# Designing a minibinder for a CBS domain-containing protein

The target is a CBS domain-containing protein.

Target sequence: MKTQDIMTSHVETITPTESTKDAAVKMRNLHIGALLVVDAGQLVGIITDRDICCKVIATGRDAVMTQVKEVMITDVTTCFDDQDITDAAKIMAERHVRRVPILHHDNSLAGLLSIDDLARTSHDLAGTVLEANRPIH

Starting minibinder: SFFSEMTDEELDAYIAEMEAARDISDSDYGRAMQLANTLFYGVPDDASPDSPEVKRVKRRLRRILRIAEKRGNERNRAIIERRLRELGQ

The two are predicted to dock like this:
Amino acid sequence: MKTQDIMTSHVETITPTESTKDAAVKMRNLHIGALLVVDAGQLVGIITDRDICCKVIATGRDAVMTQVKEVMITDVTTCFDDQDITDAAKIMAERHVRRVPILHHDNSLAGLLSIDDLARTSHDLAGTVLEANRPIH
Amino acid sequence: SFFSEMTDEELDAYIAEMEAARDISDSDYGRAMQLANTLFYGVPDDASPDSPEVKRVKRRLRRILRIAEKRGNERNRAIIERRLRELGQ
């Protein structure tokens, strides 16, 4: 079973020069916790509600004046659309990520794979990724 | 991810290998484009265009630009060219 078979293909995106306030508004309105950051069809980063909370709000920065590119993650763990979901889950566990963008081999965005997507197909794979992402105190 | 564990020397050697390849794989091409994104967005907005860090990023982007040109991908070529202009080419 391939990542493209189970992934979310309608992925919400934002551009790197939009404000982090606009990112937060989009997350709120769509009831989602993450946006893929896209520039001219190319994946350039990922931004989460936790990034905004921790990197903008907690540091006293102005969300209207802070651009997505200033707080987004740019060294993004990705998988290809034809990878086996077992290999993708292993990558997600090893890299400690709850979401992984899925790319076509030309580097264009194909979708997003999450723990929830895995759980609908394999509780064992979802459990593996979830355990690897458990907070450590 | 793939590039996060490389030294500068290893990274430059990898770029040179991709640049020299007669027929770069889709996977290596995708990695090169991801590297271009990471390099560009890793530069602080207030960085001097004359700083050693910005000069190194521009040098690496010019090499990756040749990879995109060789591939014939107009979208990726245009993005990298725009980014070089923004960095003070």

All structures and binding outcomes here are computed predictions, not measurements.

1. Suppose the binder's I79→E is introduced. Is binding predicted to drop? Result: Yes, sharply. I79, in helix 4, rests against the target's A40 and Q42, while the mutant has no reliable binding position. Glutamate probably suits this spot poorly because it replaces a greasy surface with a negative charge near the target's D39.

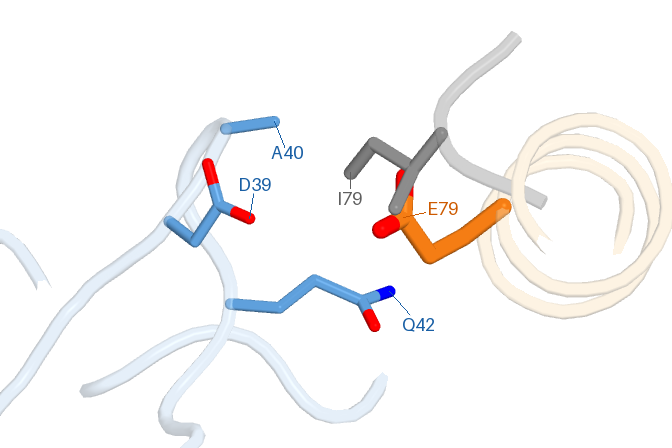
I79→E near the target's D39, A40 and Q42, with the old side chain gray, the new one orange and target residues blue. The close-ups each come from a single predicted structure, whose polar contacts are dashed; the description keeps to bonds found in a majority of the models.

2. Does N37→H compromise predicted binding relative to the current lead? Result: Yes, severely. In binder helix 2, N37 hydrogen-bonds to the backbone of the target's L43 and lies against V44. With histidine, no convincing complex emerges. The ring can form hydrogen bonds too, but may be too bulky or wrongly angled here.

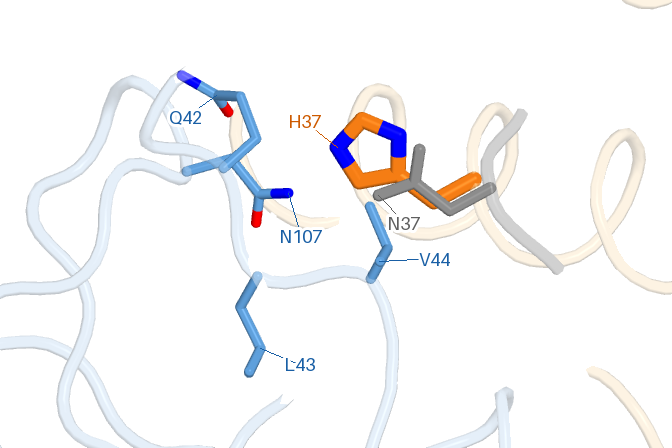
N37→H with the target's Q42, L43, V44 and N107.

3. Is S1→L expected to weaken or strengthen the binder's grip? Result: Neither, it is essentially unchanged, so the lead stays. The first residue loses its backbone hydrogen bond to the target's D75, but the binder's F3 and S4 form their own and F2 settles against D75. Binder N76 also loses its bond to target Q42. The terminal loop seems able to compensate by shifting.

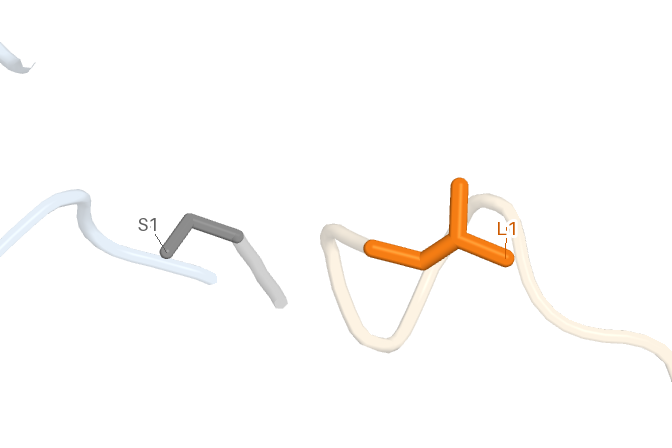
S1→L, with the old binder laid onto the new pose and no target residue close enough to draw.

4. Is the N37→I mutant predicted to bind more tightly than the current lead? Result: No, far less tightly. It has no dependable placement on the target. Isoleucine might seem a good neighbor for the target's V44, but its branched, nonpolar side chain cannot reproduce asparagine's hydrogen bond to the L43 backbone.

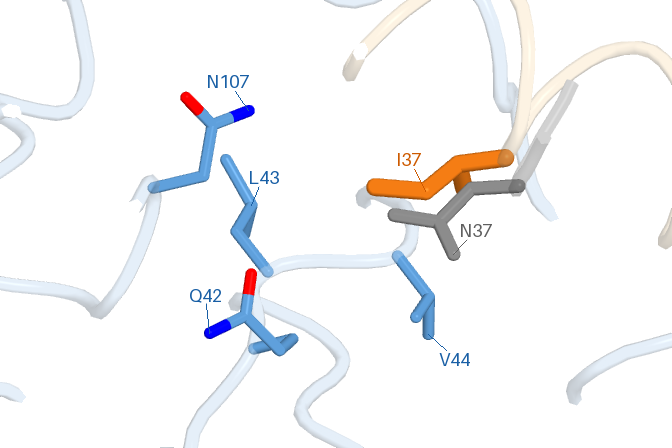
N37→I with the target's Q42, L43, V44 and N107.

5. Assume Y41→I is made. Does predicted binding fall? Result: Yes, steeply. From binder helix 2, Y41 nestles among the target's P16, V44, K69, M72 and T74 and hydrogen-bonds to D39. The mutant cannot be placed with confidence. Isoleucine probably lacks the reach and broad face to fill this site, and it has no hydroxyl.

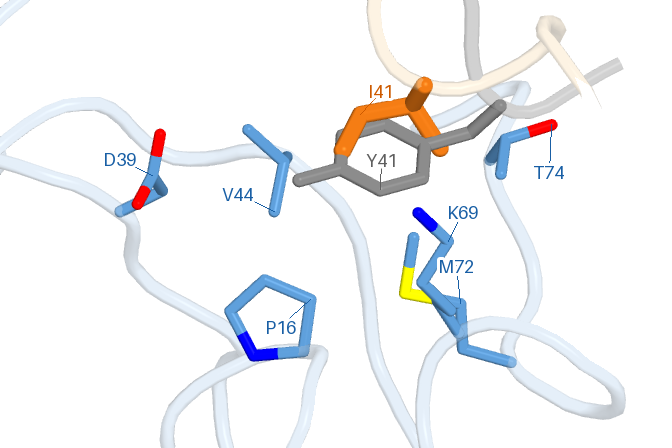
Y41→I amid the target's P16, D39, V44, K69, M72 and T74.

6. Does N37→F harm modelled binding compared with the current lead? Result: Yes, badly. Again there is no trustworthy complex. Histidine, isoleucine and phenylalanine are all bulkier than asparagine, which suggests that the space by the target's L43 and V44 suits a compact polar group.

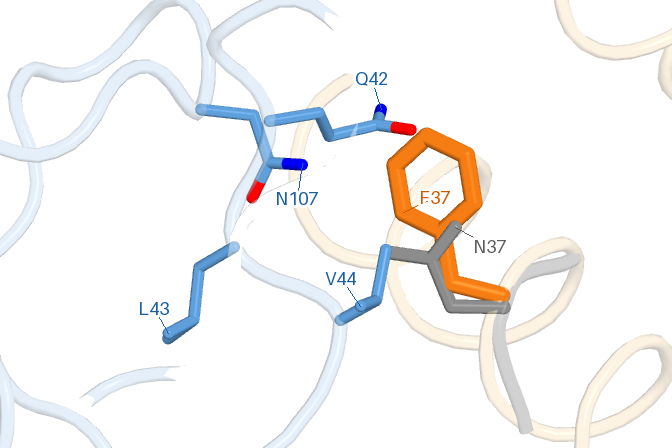
N37→F laid onto the earlier design's pose, with the target's Q42, L43, V44 and N107.

7. Would N76→L loosen or tighten the predicted grip? Result: It loosens it greatly. N76, in binder helix 4, hydrogen-bonds to the target's Q42, and the mutant finds no well-defined position. Leucine is similar in shape but nonpolar, so the amide's chemistry probably matters.

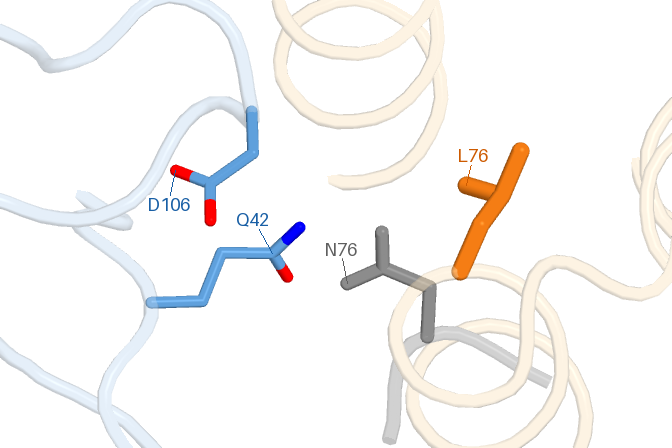
N76→L laid onto the earlier design's pose, with the target's Q42 and D106.

8. Should the R75→Y mutant bind more tightly than the current lead? Result: Yes, it is predicted to, and it becomes the new lead. The arginine in binder helix 4 only grazes the target's A40 and S108. Tyrosine lies against A40, Q42, D106 and S108, and hydrogen-bonds to Q42 and the A40 backbone. Meanwhile, the binder's N37 gains a bond to Q42 as N76 loses one. A rigid ring with a polar tip appears to fit these loops better than a flexible chain.

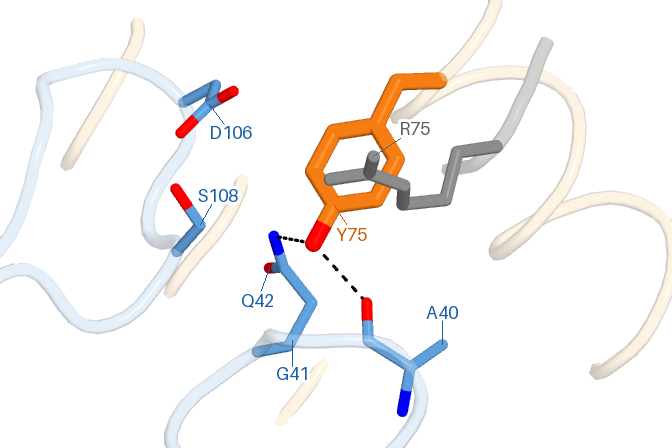
R75→Y with the target's A40, G41, Q42, D106 and S108.

9. If Y41→V is introduced, is binding expected to drop? Result: Yes, a long way. The lead's tyrosine touches the target's P16, V44, K69 and M72 and bonds to D39, whereas valine yields no credible complex. As with isoleucine, a short branched side chain probably leaves too much of the site empty.

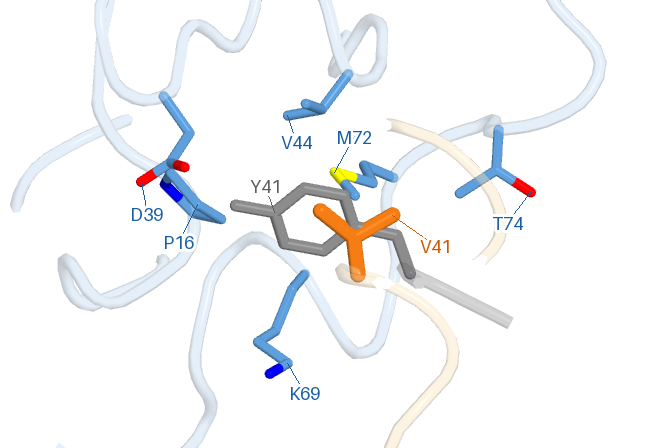
Y41→V amid the target's P16, D39, V44, K69, M72 and T74.

10. Does Q34→R set predicted binding back from the current lead? Result: Yes, drastically. The mutant has no reliable placement, although Q34, in binder helix 2, only brushes the target's V76, T78 and N107. Such light contacts do not explain the loss, though arginine's length or charge may be hard to accommodate.

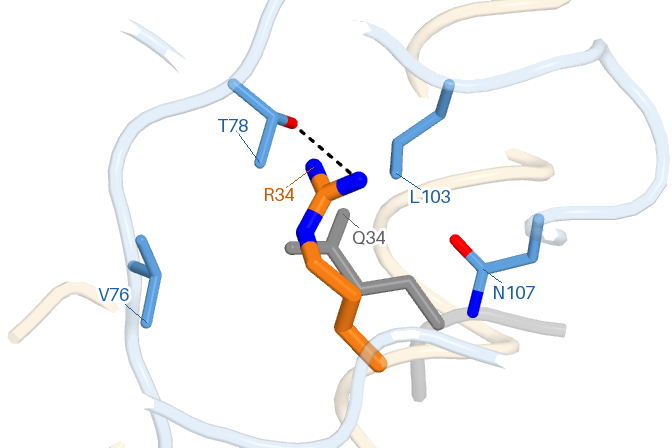
Q34→R near the target's V76, T78, L103 and N107.

11. Is R82→V predicted to weaken or strengthen the hold on the target? Result: It weakens it. R82, in binder helix 4, forms a salt bridge with the target's D39. Short, uncharged valine makes no lasting contact, so the missing charge pair is the likely cause.

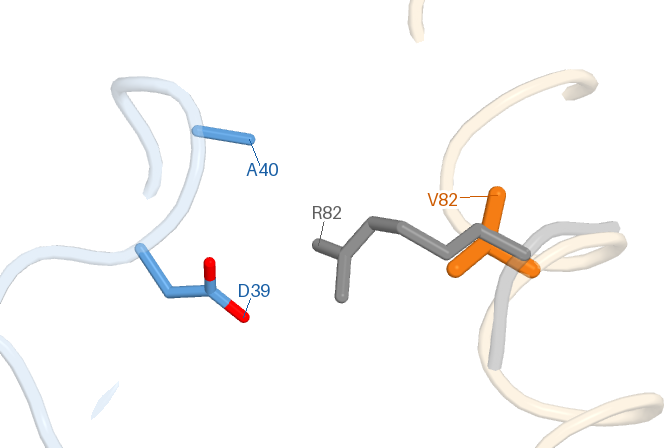
R82→V near the target's D39 and A40.

12. Is the Y75→L mutant expected to bind more tightly than the current lead? Result: No, much less tightly. The binder sits differently, with leucine against the target's L43 and L103 in place of tyrosine's contacts around A40, Q42, D106 and S108. This suggests that hydrophobic bulk alone cannot stand in for the ring and its hydrogen bonds.

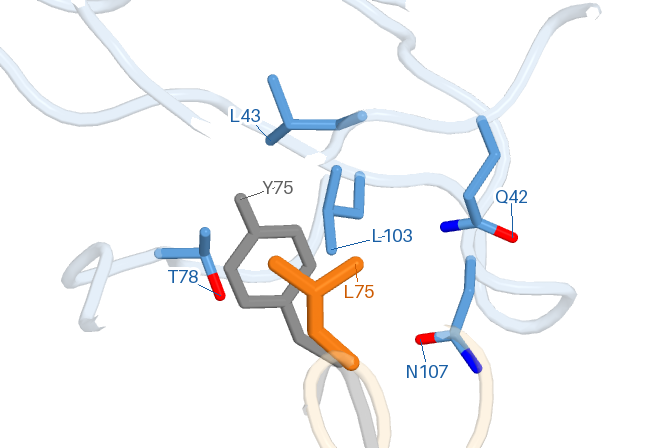
Y75→L, with the old binder laid onto the new pose, near the target's Q42, L43, T78, L103 and N107.

13. Suppose F2→G is made. Is binding predicted to decline? Result: No, it is predicted to rise, and this mutant takes the lead. F2, in the binder's terminal loop, has no persistent target contact. Glycine forms a backbone hydrogen bond to the target's D75, while S1 loses its own, and the binder's Q34 settles against target L103 and N107. Added flexibility may help the loop present its backbone to D75.

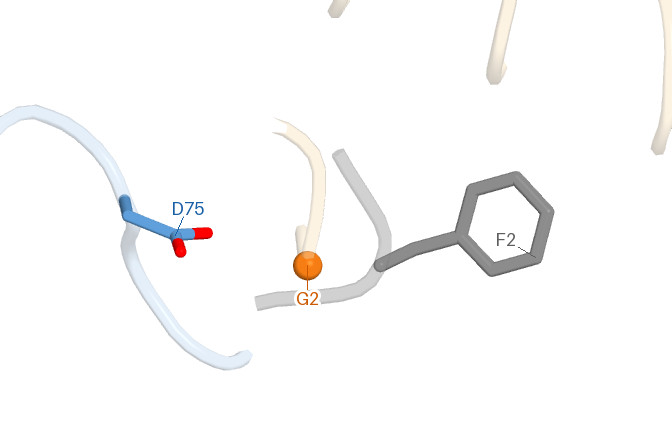
F2→G beside the target's D75.

14. Does T38→I compromise computed binding relative to the current lead? Result: No, it improves it, and the replacement is kept. Threonine, in binder helix 2, just skims the target's T74, whereas isoleucine presses against D75. The larger side chain probably closes a gap along this loop.

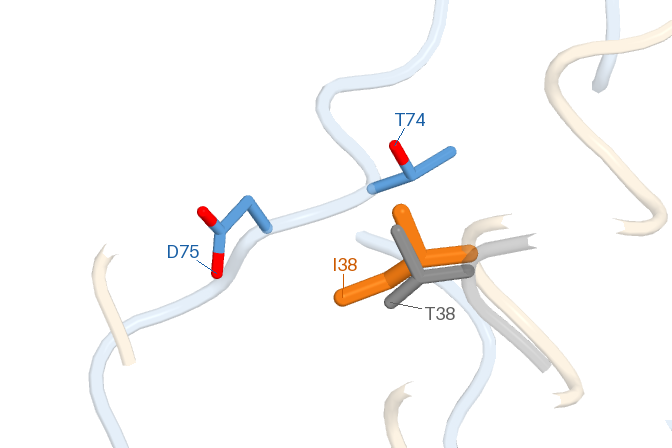
T38→I beside the target's T74 and D75.

15. Would N76→S weaken or strengthen the modelled grip? Result: It weakens it greatly. In the current lead, the binder's N76 lies against the target's D106 and hydrogen-bonds to its backbone, but serine hardly reaches it. Binder S4 also lets go of target D75. New contacts from binder D26 to target F80 and H105, and from N37 to the L43 backbone, do not make up for this. Together with the leucine mutant, this suggests that position 76 needs both reach and polarity.

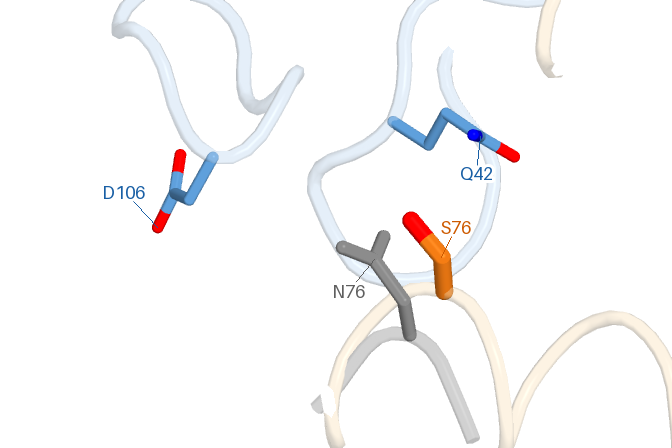
N76→S near the target's Q42 and D106.

16. Is the D26→S mutant predicted to bind more tightly than the current lead? Result: No, about as tightly, and it is not carried forward. Both residues, in binder helix 2, touch the target's H105 and hydrogen-bond to it through their backbone, so the charge seems dispensable. Elsewhere, binder M33 gains contact with target N107, and Y75 loses its bond to Q42.

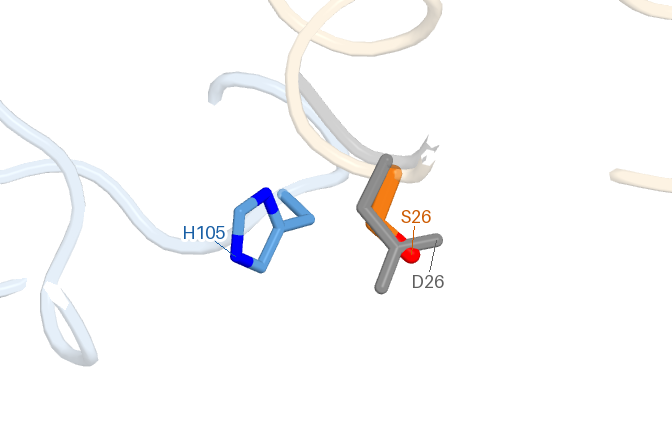
D26→S beside the target's H105.

17. Assume M33→Y is introduced. Is binding expected to fall? Result: Yes, heavily. Methionine, in binder helix 2, lightly touches the target's D106 and N107, while tyrosine makes no consistent contact. The binder also loses S4's hold on target D75 and D26's backbone bond to H105. These distant changes hint that the stiff ring disturbs how the binder sits.

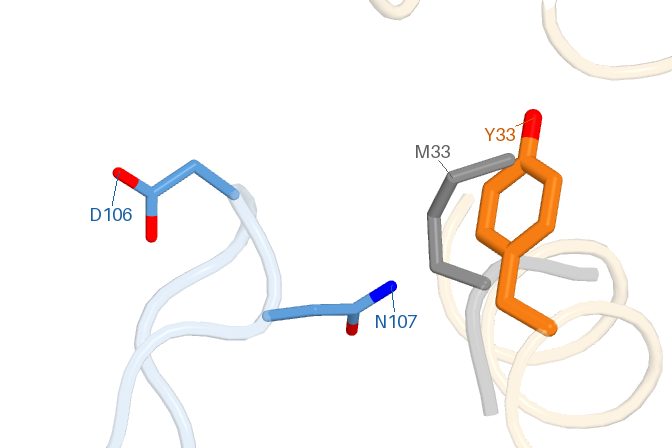
M33→Y near the target's D106 and N107.

18. Does F3→G hurt predicted binding compared with the current lead? Result: Yes, it does. F3, in the binder's terminal loop, makes a backbone hydrogen bond to the target's D75, which glycine only grazes. Binder I79 also loses contact with target A40. Since the lost bond involves the backbone, phenylalanine may help indirectly, by holding the loop in shape.

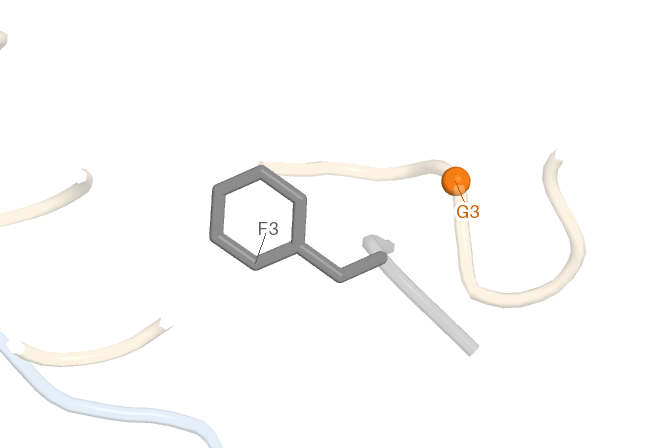
F3→G, with the old binder laid onto the new pose and no target residue close enough to draw.

The best design carries R75→Y, F2→G and T38→I. It has a confidently modelled interface and is predicted to bind far better than the starting design.

Final sequence: SGFSEMTDEELDAYIAEMEAARDISDSDYGRAMQLANILFYGVPDDASPDSPEVKRVKRRLRRILRIAEKRGNEYNRAIIERRLRELGQ

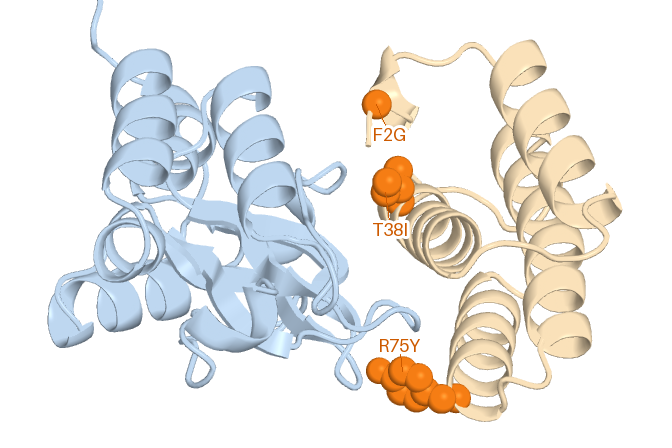
The final complex, with the target pale blue, the binder pale orange and the side chains that differ from the start as orange spheres.

So what does this target want? On binder helix 2, the predictions favor tyrosine at 41, filling the site lined by the target's P16, V44, K69 and M72. They also favor compact, polar asparagine at 37, by target Q42 and V44, and isoleucine at 38, against target D75.

On binder helix 4, they favor tyrosine at 75 for hydrogen bonds to the target's A40 and Q42, asparagine at 76 to reach the D106 backbone, and nonpolar isoleucine at 79. The target's D39 appears to want positive charge, supplied by R82 and the untested R83. The binder's terminal loop does best offering its backbone to target D75, with glycine at 2 and phenylalanine at 3. Positions 1 and 26 each tolerate the replacement tried.

The predictions argue against bulkier residues at binder position 37, short branched ones at 41, leucine at 75 or 76, serine at 76, negative charge at 79 and loss of the salt bridge at 82. They also disfavor tyrosine at 33 and arginine at 34, so a lightly touching position is not necessarily free to change.